Mutating a minibinder against a Comamonadaceae carrier domain-containing protein

The starting design was a helical minibinder of 93 residues, and its target was a carrier domain-containing protein from Comamonadaceae. All structures and outcomes here were computed from models of the interface, not measured.

Target: MNELTLTTPTARDALAKLIFETLAKRMRRPVEELNLQTSFESLQMDSLDLAEMLFLLEEELKTTIPLDQGVKLQSIGDVLELVTNTLQEASLKTVTSPQQ

Starting binder: SEEKETAYAIVYQLMKHGKDKIEQLKNYLVYNMNMNDEEVKELEEILEDVDEASKTKDPKGADEIVERFLRLREKIRERLERRRERERERERQ

The predicted pose of the binder on its target:
């Protein structure tokens, strides 16, 4: 299945790269300064900046990323986990559907 | 400007996705920005106008909505900075 690229280590690296590039472009920062431990506070991003980032990622990934009231994102790694879980959950729904 | 860019992007995304996304963003901001009742009421009014603008398909009406968003954001940012400054004082004691 083509969607399996979303759960492998290589797929995780590709997602991380997409997130880094999206953030670097939006915040006008060198992508080389970003890693999974980089905090959004250190980038001077508030919750509205984060919401915009998630909306941009939704467009790039063509998926819905939940923005629940309990979502707490402190670092880029937290976003990667959220996106990975979102894509894995979407994949499970496709596989478990009584389709045929 | 950068701040306007963010506010326009948010408003346009809310108009595109509609009421479910509006509610999600509201709940997220209220919780994560520790918004008080006055700020929540102001946000609700802004988001009602976003919902109305999405129904009329008038993205040009977004300018006033964006300005109100930016003013609210700045008000919240100033309040959170005062809280953070008090936390730093406590840590130094």
């Amino acid at each position: 299945m083509n969607e399996l690229t979303l759960t492998t280590p290589t797929a995780r690296d590709a997602l991380a790269k997409l997130i880094f590039e999206t953030l670097a472009k939006r915040m006008r920062r060198p992508v080389e300064e970003l890693n999974l431990q980089t905090s959004f506070e250190s980038l001077q991003m508030d919750s509205l900046d984060l919401a915009e980032m998630l909306f941009l990622l939704e467009e790039e990934l063509k998926t819905t990323i939940p923005l629940d009231q309990g979502v707490k994102l402190q670092s880029i790694g937290d976003v990667l986990e959220l996106v990975t879980n979102t894509l894995q959950e979407a994949s499970l729904k496709t596989v478990t559907s009584p389709q045929q | 400007s950068e701040e306007k860019e963010t506010a326009y992007a948010i408003v346009y995304q809310l108009m595109k996705h509609g009421k479910d996304k509006i509610e999600q963003l509201k709940n997220y901001l209220v919780y994560n920005m520790n918004m008080n009742d006055e700020e929540v009421k102001e946000l609700e009014e802004i988001l009602e106008d976003v919902d109305e603008a999405s129904k009329t398909k008038d993205p040009k009406g977004a300018d006033e909505i964006v300005e109100r968003f930016l003013r609210l954001r700045e008000k919240i940012r100033e309040r959170l900075e005062r809280r953070r400054e008090r936390e730093r004082e406590r840590e130094r004691q």

Binder helix 1 lay across target L48, E52 and F55. Helix 2 ran from target F55 toward S47 and the loop around L67, while helix 4 met target L48, D46 and D49. Each mutant was made from the best design so far, called the parent, and compared with it. Mutations always refer to the binder.

Mutant 1. In Y28W+R73Q, the tyrosine had packed against target S47 and L67, and the arginine had formed salt bridges with target D46 and D49. In predicted binding, this was a step backward. W28 added contacts, including a hydrogen bond to the target V71 backbone, but Q73 replaced both salt bridges with a hydrogen bond to D46. The lost charge may have outweighed the larger ring.

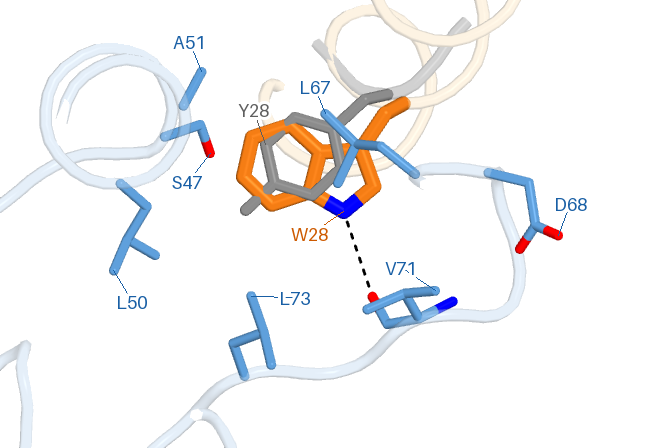
Y28W near target S47, L50, L67 and V71, with the old side chain gray, the new one orange and target residues blue. Dashes in these pictures mark polar contacts in a single prediction; some don't hold up in repeat predictions, and the text doesn't count them.

Mutant 2. N27T+L29K changed an asparagine touching target Q69 and a leucine resting on target S47 and L48. Modelled affinity fell sharply, and no reliable pose emerged. A charged lysine beside the target's nonpolar L48 was a plausible cause.

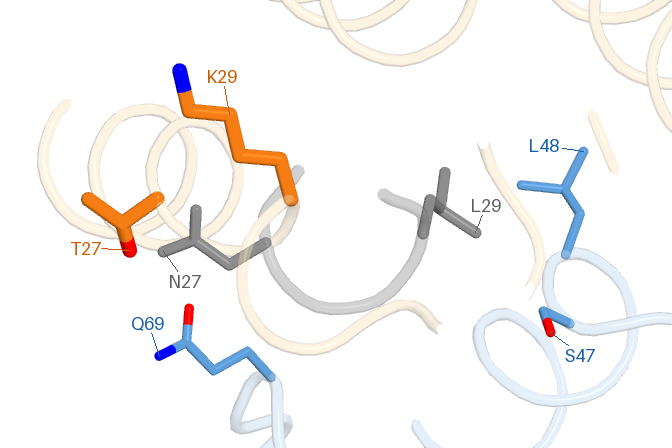
L29K and N27T overlaid on the parent's pose, with target S47, L48 and Q69.

Mutant 3. Q13H+L14I+M33S altered two residues at target F55, the leucine only grazing it, and a methionine lying against target D46 and S47. The mutant was expected to bind more weakly. H13 hydrogen-bonded to target E58 and E59, and I14 reached F55, but S33 scarcely met the target. Lost packing at position 33 may have outweighed those additions.

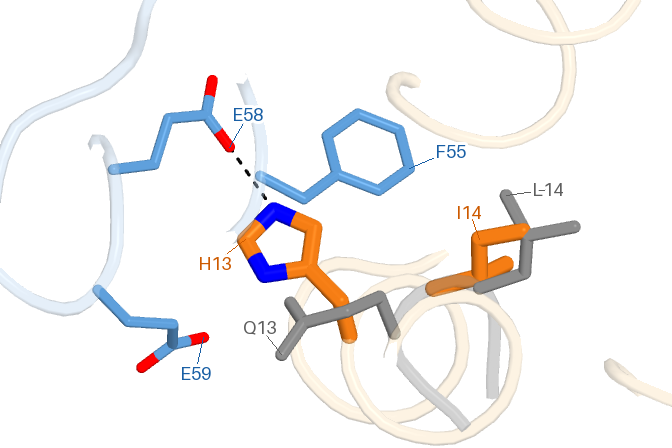
Q13H and L14I beside target F55, E58 and E59.

Mutant 4. Before A9R+I10V+N32S, A9 touched target E52, I10 sat among target L48, A51, E52 and F55, and N32 hydrogen-bonded to the target V71 backbone. The combination appeared favorable to binding in the model and became the parent. R9 formed a salt bridge with E52, though near the like charge of target R26. V10 kept most of the packing, and S32 bonded to target S47 instead. Any of the three could have contributed.

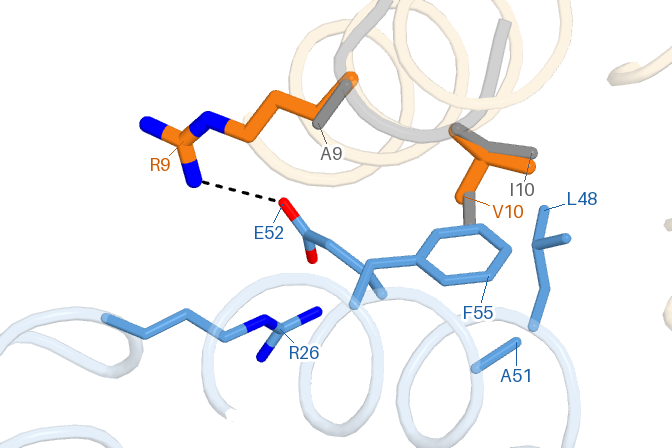
I10V and A9R among target R26, L48, E52 and F55.

Mutant 5. Q24N+Y31S+M33T replaced a glutamine skimming target residues 65 to 68, a tyrosine on target G70 and a methionine on target S47. Together they were predicted to make binding much weaker. The binder shifted, with N24 bonding to target E58 and S31 to the L67 backbone, while binder T6 lost its hold on target L48 and E52. Three smaller side chains may have failed to support the earlier pose.

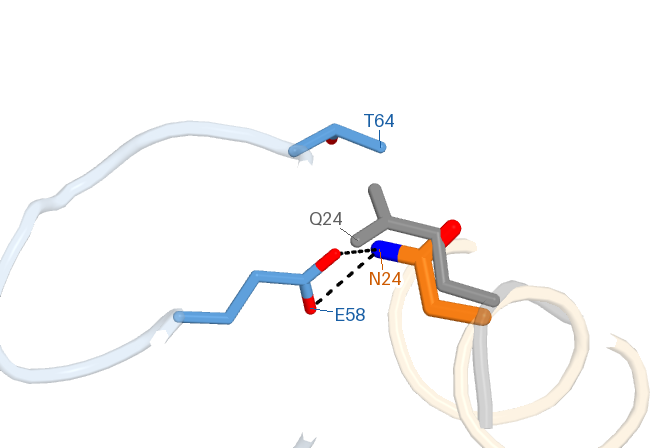
Q24N with target E58 and T64, the parent overlaid on the mutant's pose.

Mutant 6. E5D+R9A shortened a glutamate that only brushed target E52 and removed the arginine paired with it. Predicted binding was preserved, and the parent stayed. D5 made no lasting contact, while A9 still touched E52. The salt bridge therefore seemed dispensable, perhaps because repulsion from target R26 offset it.

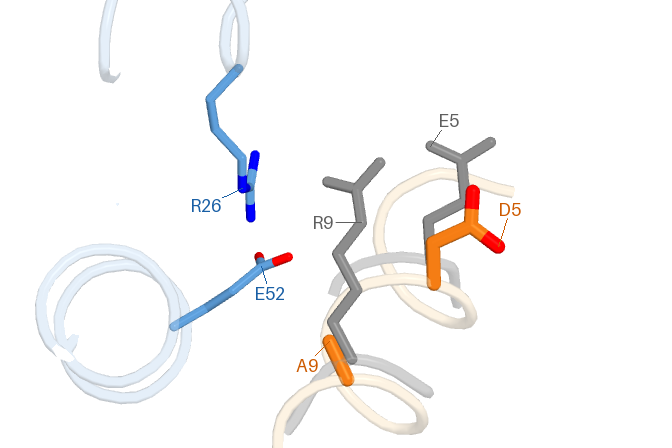
R9A and E5D near target R26 and E52.

Mutant 7. E2S+N27F changed residues in marginal contact with target R26 and D68, respectively. In computed binding, this was neither a gain nor a loss, and it was not kept. S2 had no stable partner, and F27 leaned on D68. An acidic loop residue probably offered the ring little nonpolar surface.

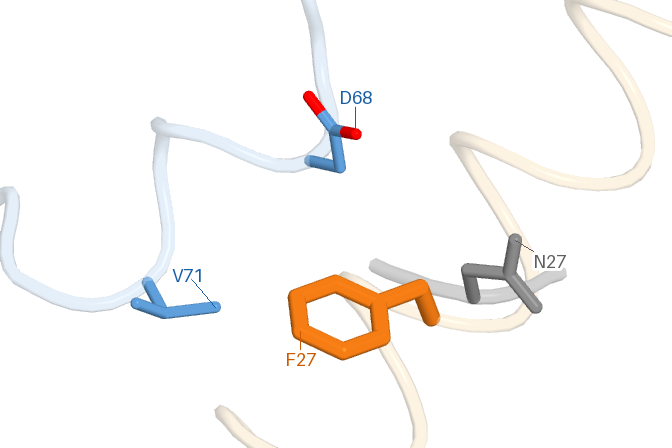
N27F beside target D68 and V71.

Mutant 8. Before K21R+L29Y+R73I, K21 lay on target F55 and paired with E58, L29 touched target S47 and L48, and R73 bridged target D46 and D49. Predicted affinity dropped steeply. R21 kept the E58 salt bridge and Y29 reached target A51, but I73 lost contact. As in mutant 1, removing R73 was a likely cost, though the other changes may have added to it.

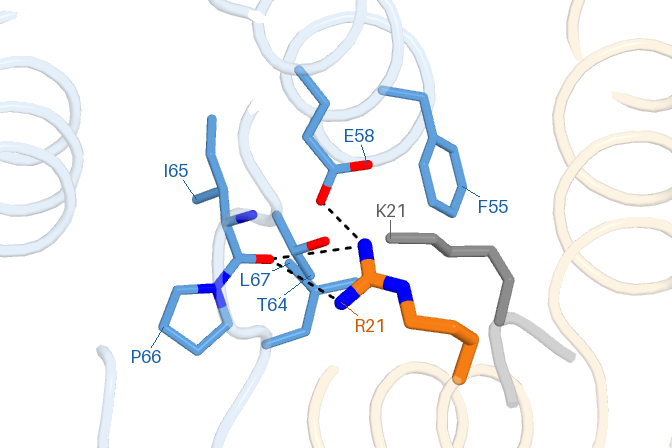
K21R among target F55, E58, T64 and I65.

Mutant 9. K16N+Y31S+S32Y replaced a lysine paired with target E59, the tyrosine on target G70 and the serine bonded to target S47. The mutant was expected to bind far more weakly. With no dependable pose, the cause remained unclear, although a tyrosine might have crowded the serine's place.

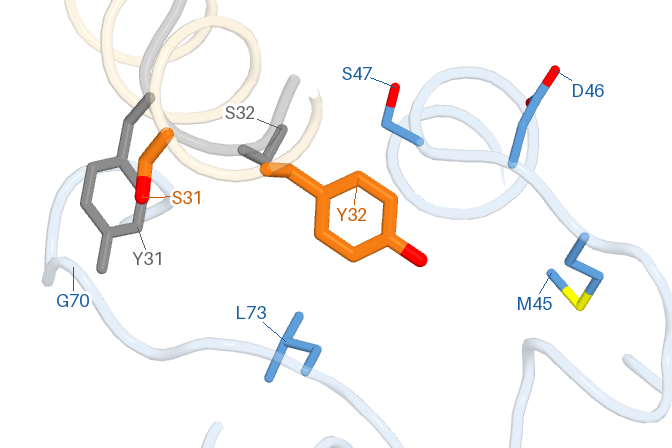
S32Y and Y31S near target D46, S47 and G70.

Mutant 10. Y31F+S32K+F69R again changed the contacts with target G70 and S47, along with a phenylalanine on target L48. The set appeared strongly unfavorable to modelled binding. The binder could not be placed with confidence. As in mutant 2, a charge had been introduced beside L48, though enlarging position 32 could also have hurt.

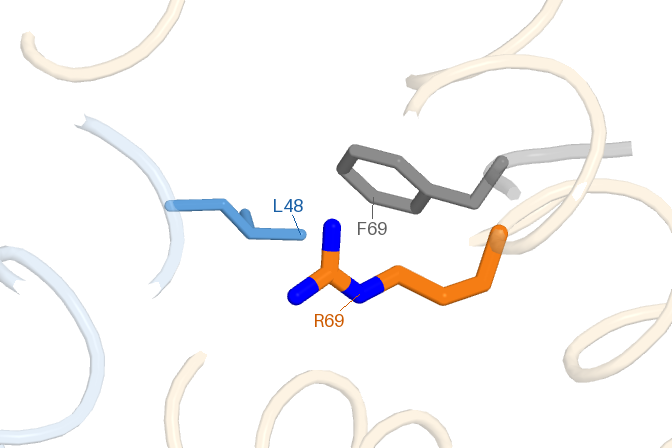
F69R overlaid on the parent's pose, beside target L48.

Mutant 11. Before Q13H+L25V+M33F, Q13 touched target F55 and bonded to E59, L25 grazed target A51 and L67, and M33 lay on target S47. These mutations were predicted to tighten binding and were carried forward. H13 bonded to both target E58 and E59, V25 met F55, and F33 covered D46 and S47. Mutant 3 had also contained H13, so the contrast suggested that bulk at position 33 mattered, without isolating it.

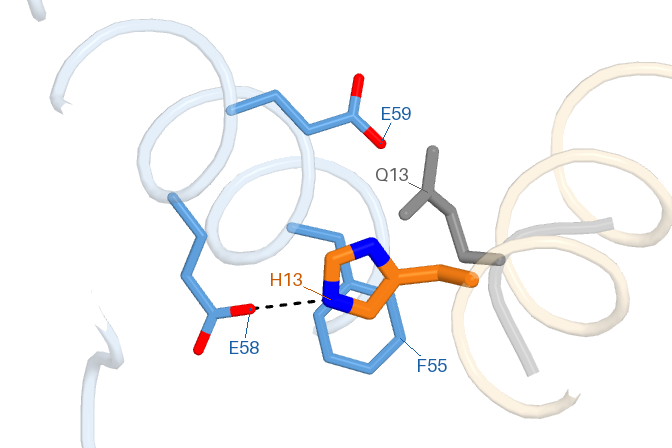
Q13H facing target F55, E58 and E59.

Mutant 12. Y28W+L29F enlarged neighbors that packed on target S47 and L67, and on S47 and L48, respectively. Predicted binding was enhanced, making this the new parent. W28 added target L50 and a hydrogen bond to the V71 backbone, while F29 reached A51. The rings probably filled this largely nonpolar surface better. Unlike in mutant 1, the tryptophan came with binder R73 intact.

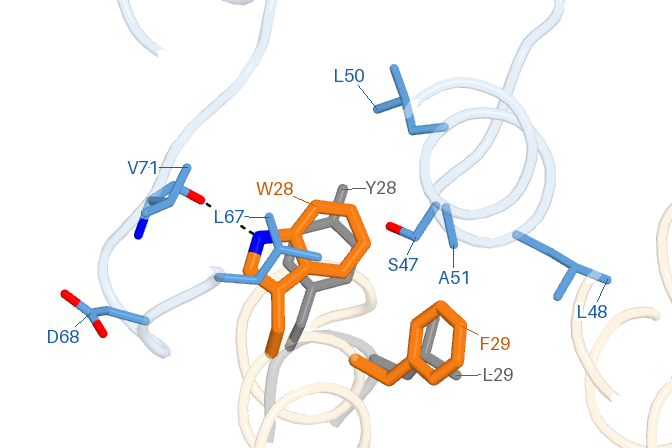
Y28W and L29F against target S47, L48, L50, A51, L67 and V71.

Mutant 13. Q24Y+W28F replaced two residues hydrogen-bonded to the target backbone, the glutamine at L67 and the tryptophan at V71. In computed binding, this was a large step backward. Y24 rested on target D68, and F28 retained much of the packing, but both bonds vanished. Their loss was the likely reason, as phenylalanine lacks tryptophan's NH donor.

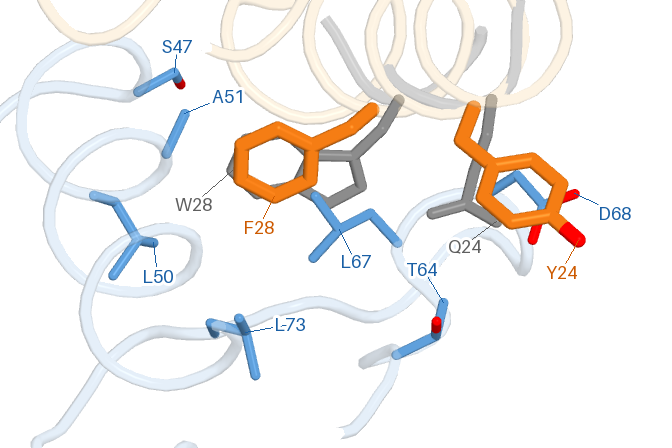
W28F and Q24Y near target S47, L50, L67 and D68.

Mutant 14. K21L+Q24L replaced the lysine on target F55 and E58 and the glutamine on target P66 and L67. Modelled affinity fell. L21 made no consistent contact, and L24 only skimmed the loop. The leucines could supply neither the salt bridge nor the backbone hydrogen bond, which probably explained the decline.

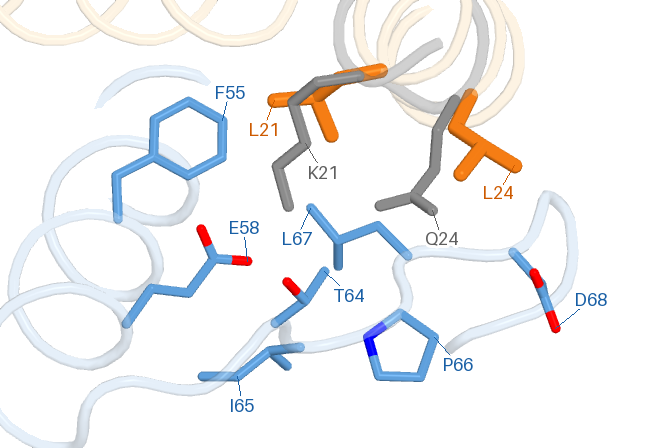
Q24L and K21L near target F55, E58, P66 and L67.

Mutant 15. Before E5N+V25L+Y31N, E5 brushed target E52, V25 touched target F55, and Y31 lay along target Q69, G70 and K72. The mutant was expected to bind about as tightly as the parent, which was retained. N5 remained peripheral, L25 still met F55, and N31 bonded to the Q69 backbone. That bond may have compensated for the missing ring.

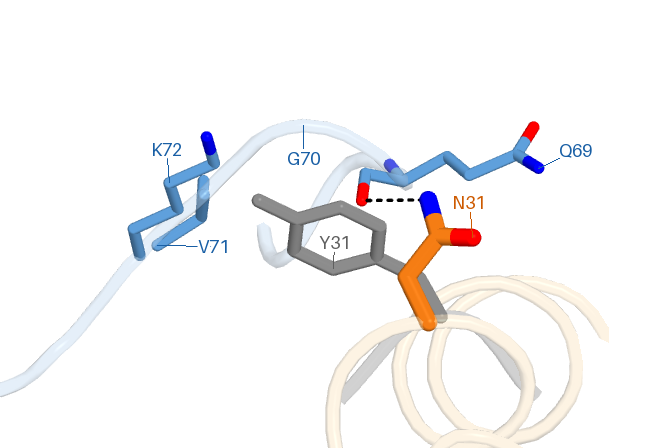
Y31N beside the target loop from Q69 to K72.

Mutant 16. E5R+W28Q+R77K changed the peripheral glutamate, the tryptophan set against target S47, L50, L67 and V71, and an arginine paired with target D46. The model found this highly unfavorable to binding. R5 had no steady partner, and Q28 and K77 hardly reached the target. Losing the tryptophan's packing and the salt bridge probably both counted.

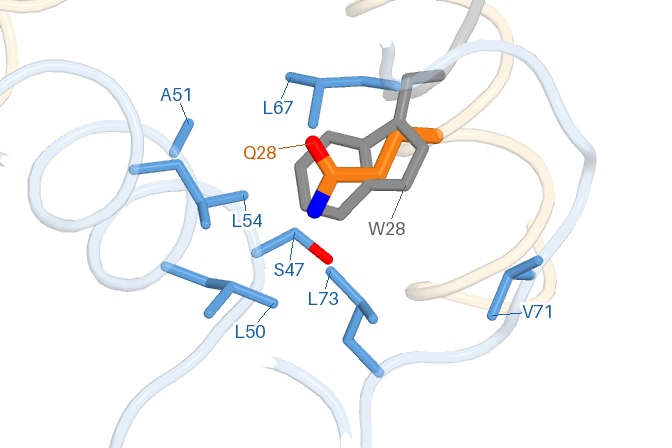
W28Q among target S47, L50, L67 and V71.

Mutant 17. V10N+H13Y+F29I replaced the valine among target L48, A51, E52 and F55, the histidine bonded to target E58 and E59, and the phenylalanine on target S47, L48 and A51. Binding was predicted to become much weaker. N10 made new hydrogen bonds but gave up packing on L48 and A51, Y13 lost the E59 bond, and I29 touched only L48. The new bonds apparently could not replace the nonpolar coverage.

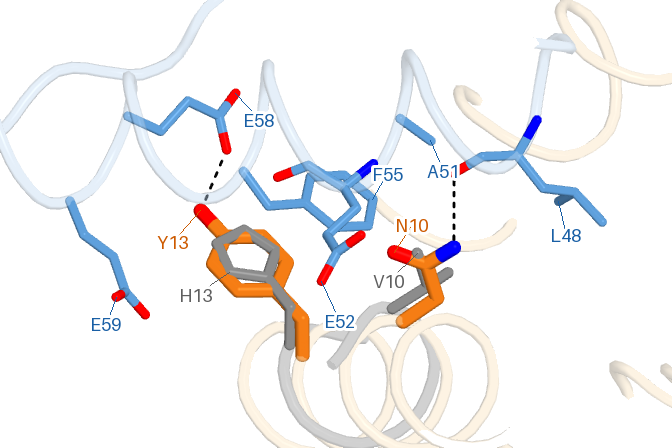
V10N and H13Y near target L48, E52, F55, E58 and E59.

The best design was mutant 12, carrying A9R+I10V+Q13H+L25V+Y28W+L29F+N32S+M33F. Its interface was modelled with confidence, and it was predicted to bind far better than the starting design.

Final binder: SEEKETAYRVVYHLMKHGKDKIEQVKNWFVYSFNMNDEEVKELEEILEDVDEASKTKDPKGADEIVERFLRLREKIRERLERRRERERERERQ

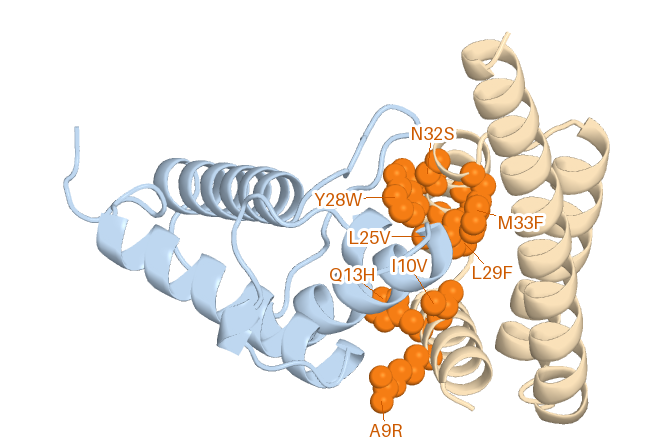
The final complex, with the target pale blue, the binder pale orange and the side chains that differ from the start as orange spheres.

For this target, the predictions favored nonpolar coverage of L48, L50, A51, F55 and L67, supplied by binder V10, V25, W28, F29 and F69, with bulky F33 alongside. Around that core, they favored hydrogen bond donors: binder Q24 and W28 for the target's loop backbone, H13 for its E58 and E59, and a small S32 for its S47. Positive binder residues matched the target's acids, with K21 at E58, R73 at D46 and D49, and R77 at D46. Binder positions 2, 5 and 9 seemed tolerant, and position 25 accepted valine or leucine.

The predictions argued against charged or polar replacements at binder positions 10, 29 and 69, shrinking residues 28 or 33, enlarging residue 32, and removing Q24 or R73. Because every mutant combined mutations, these preferences remained inferences.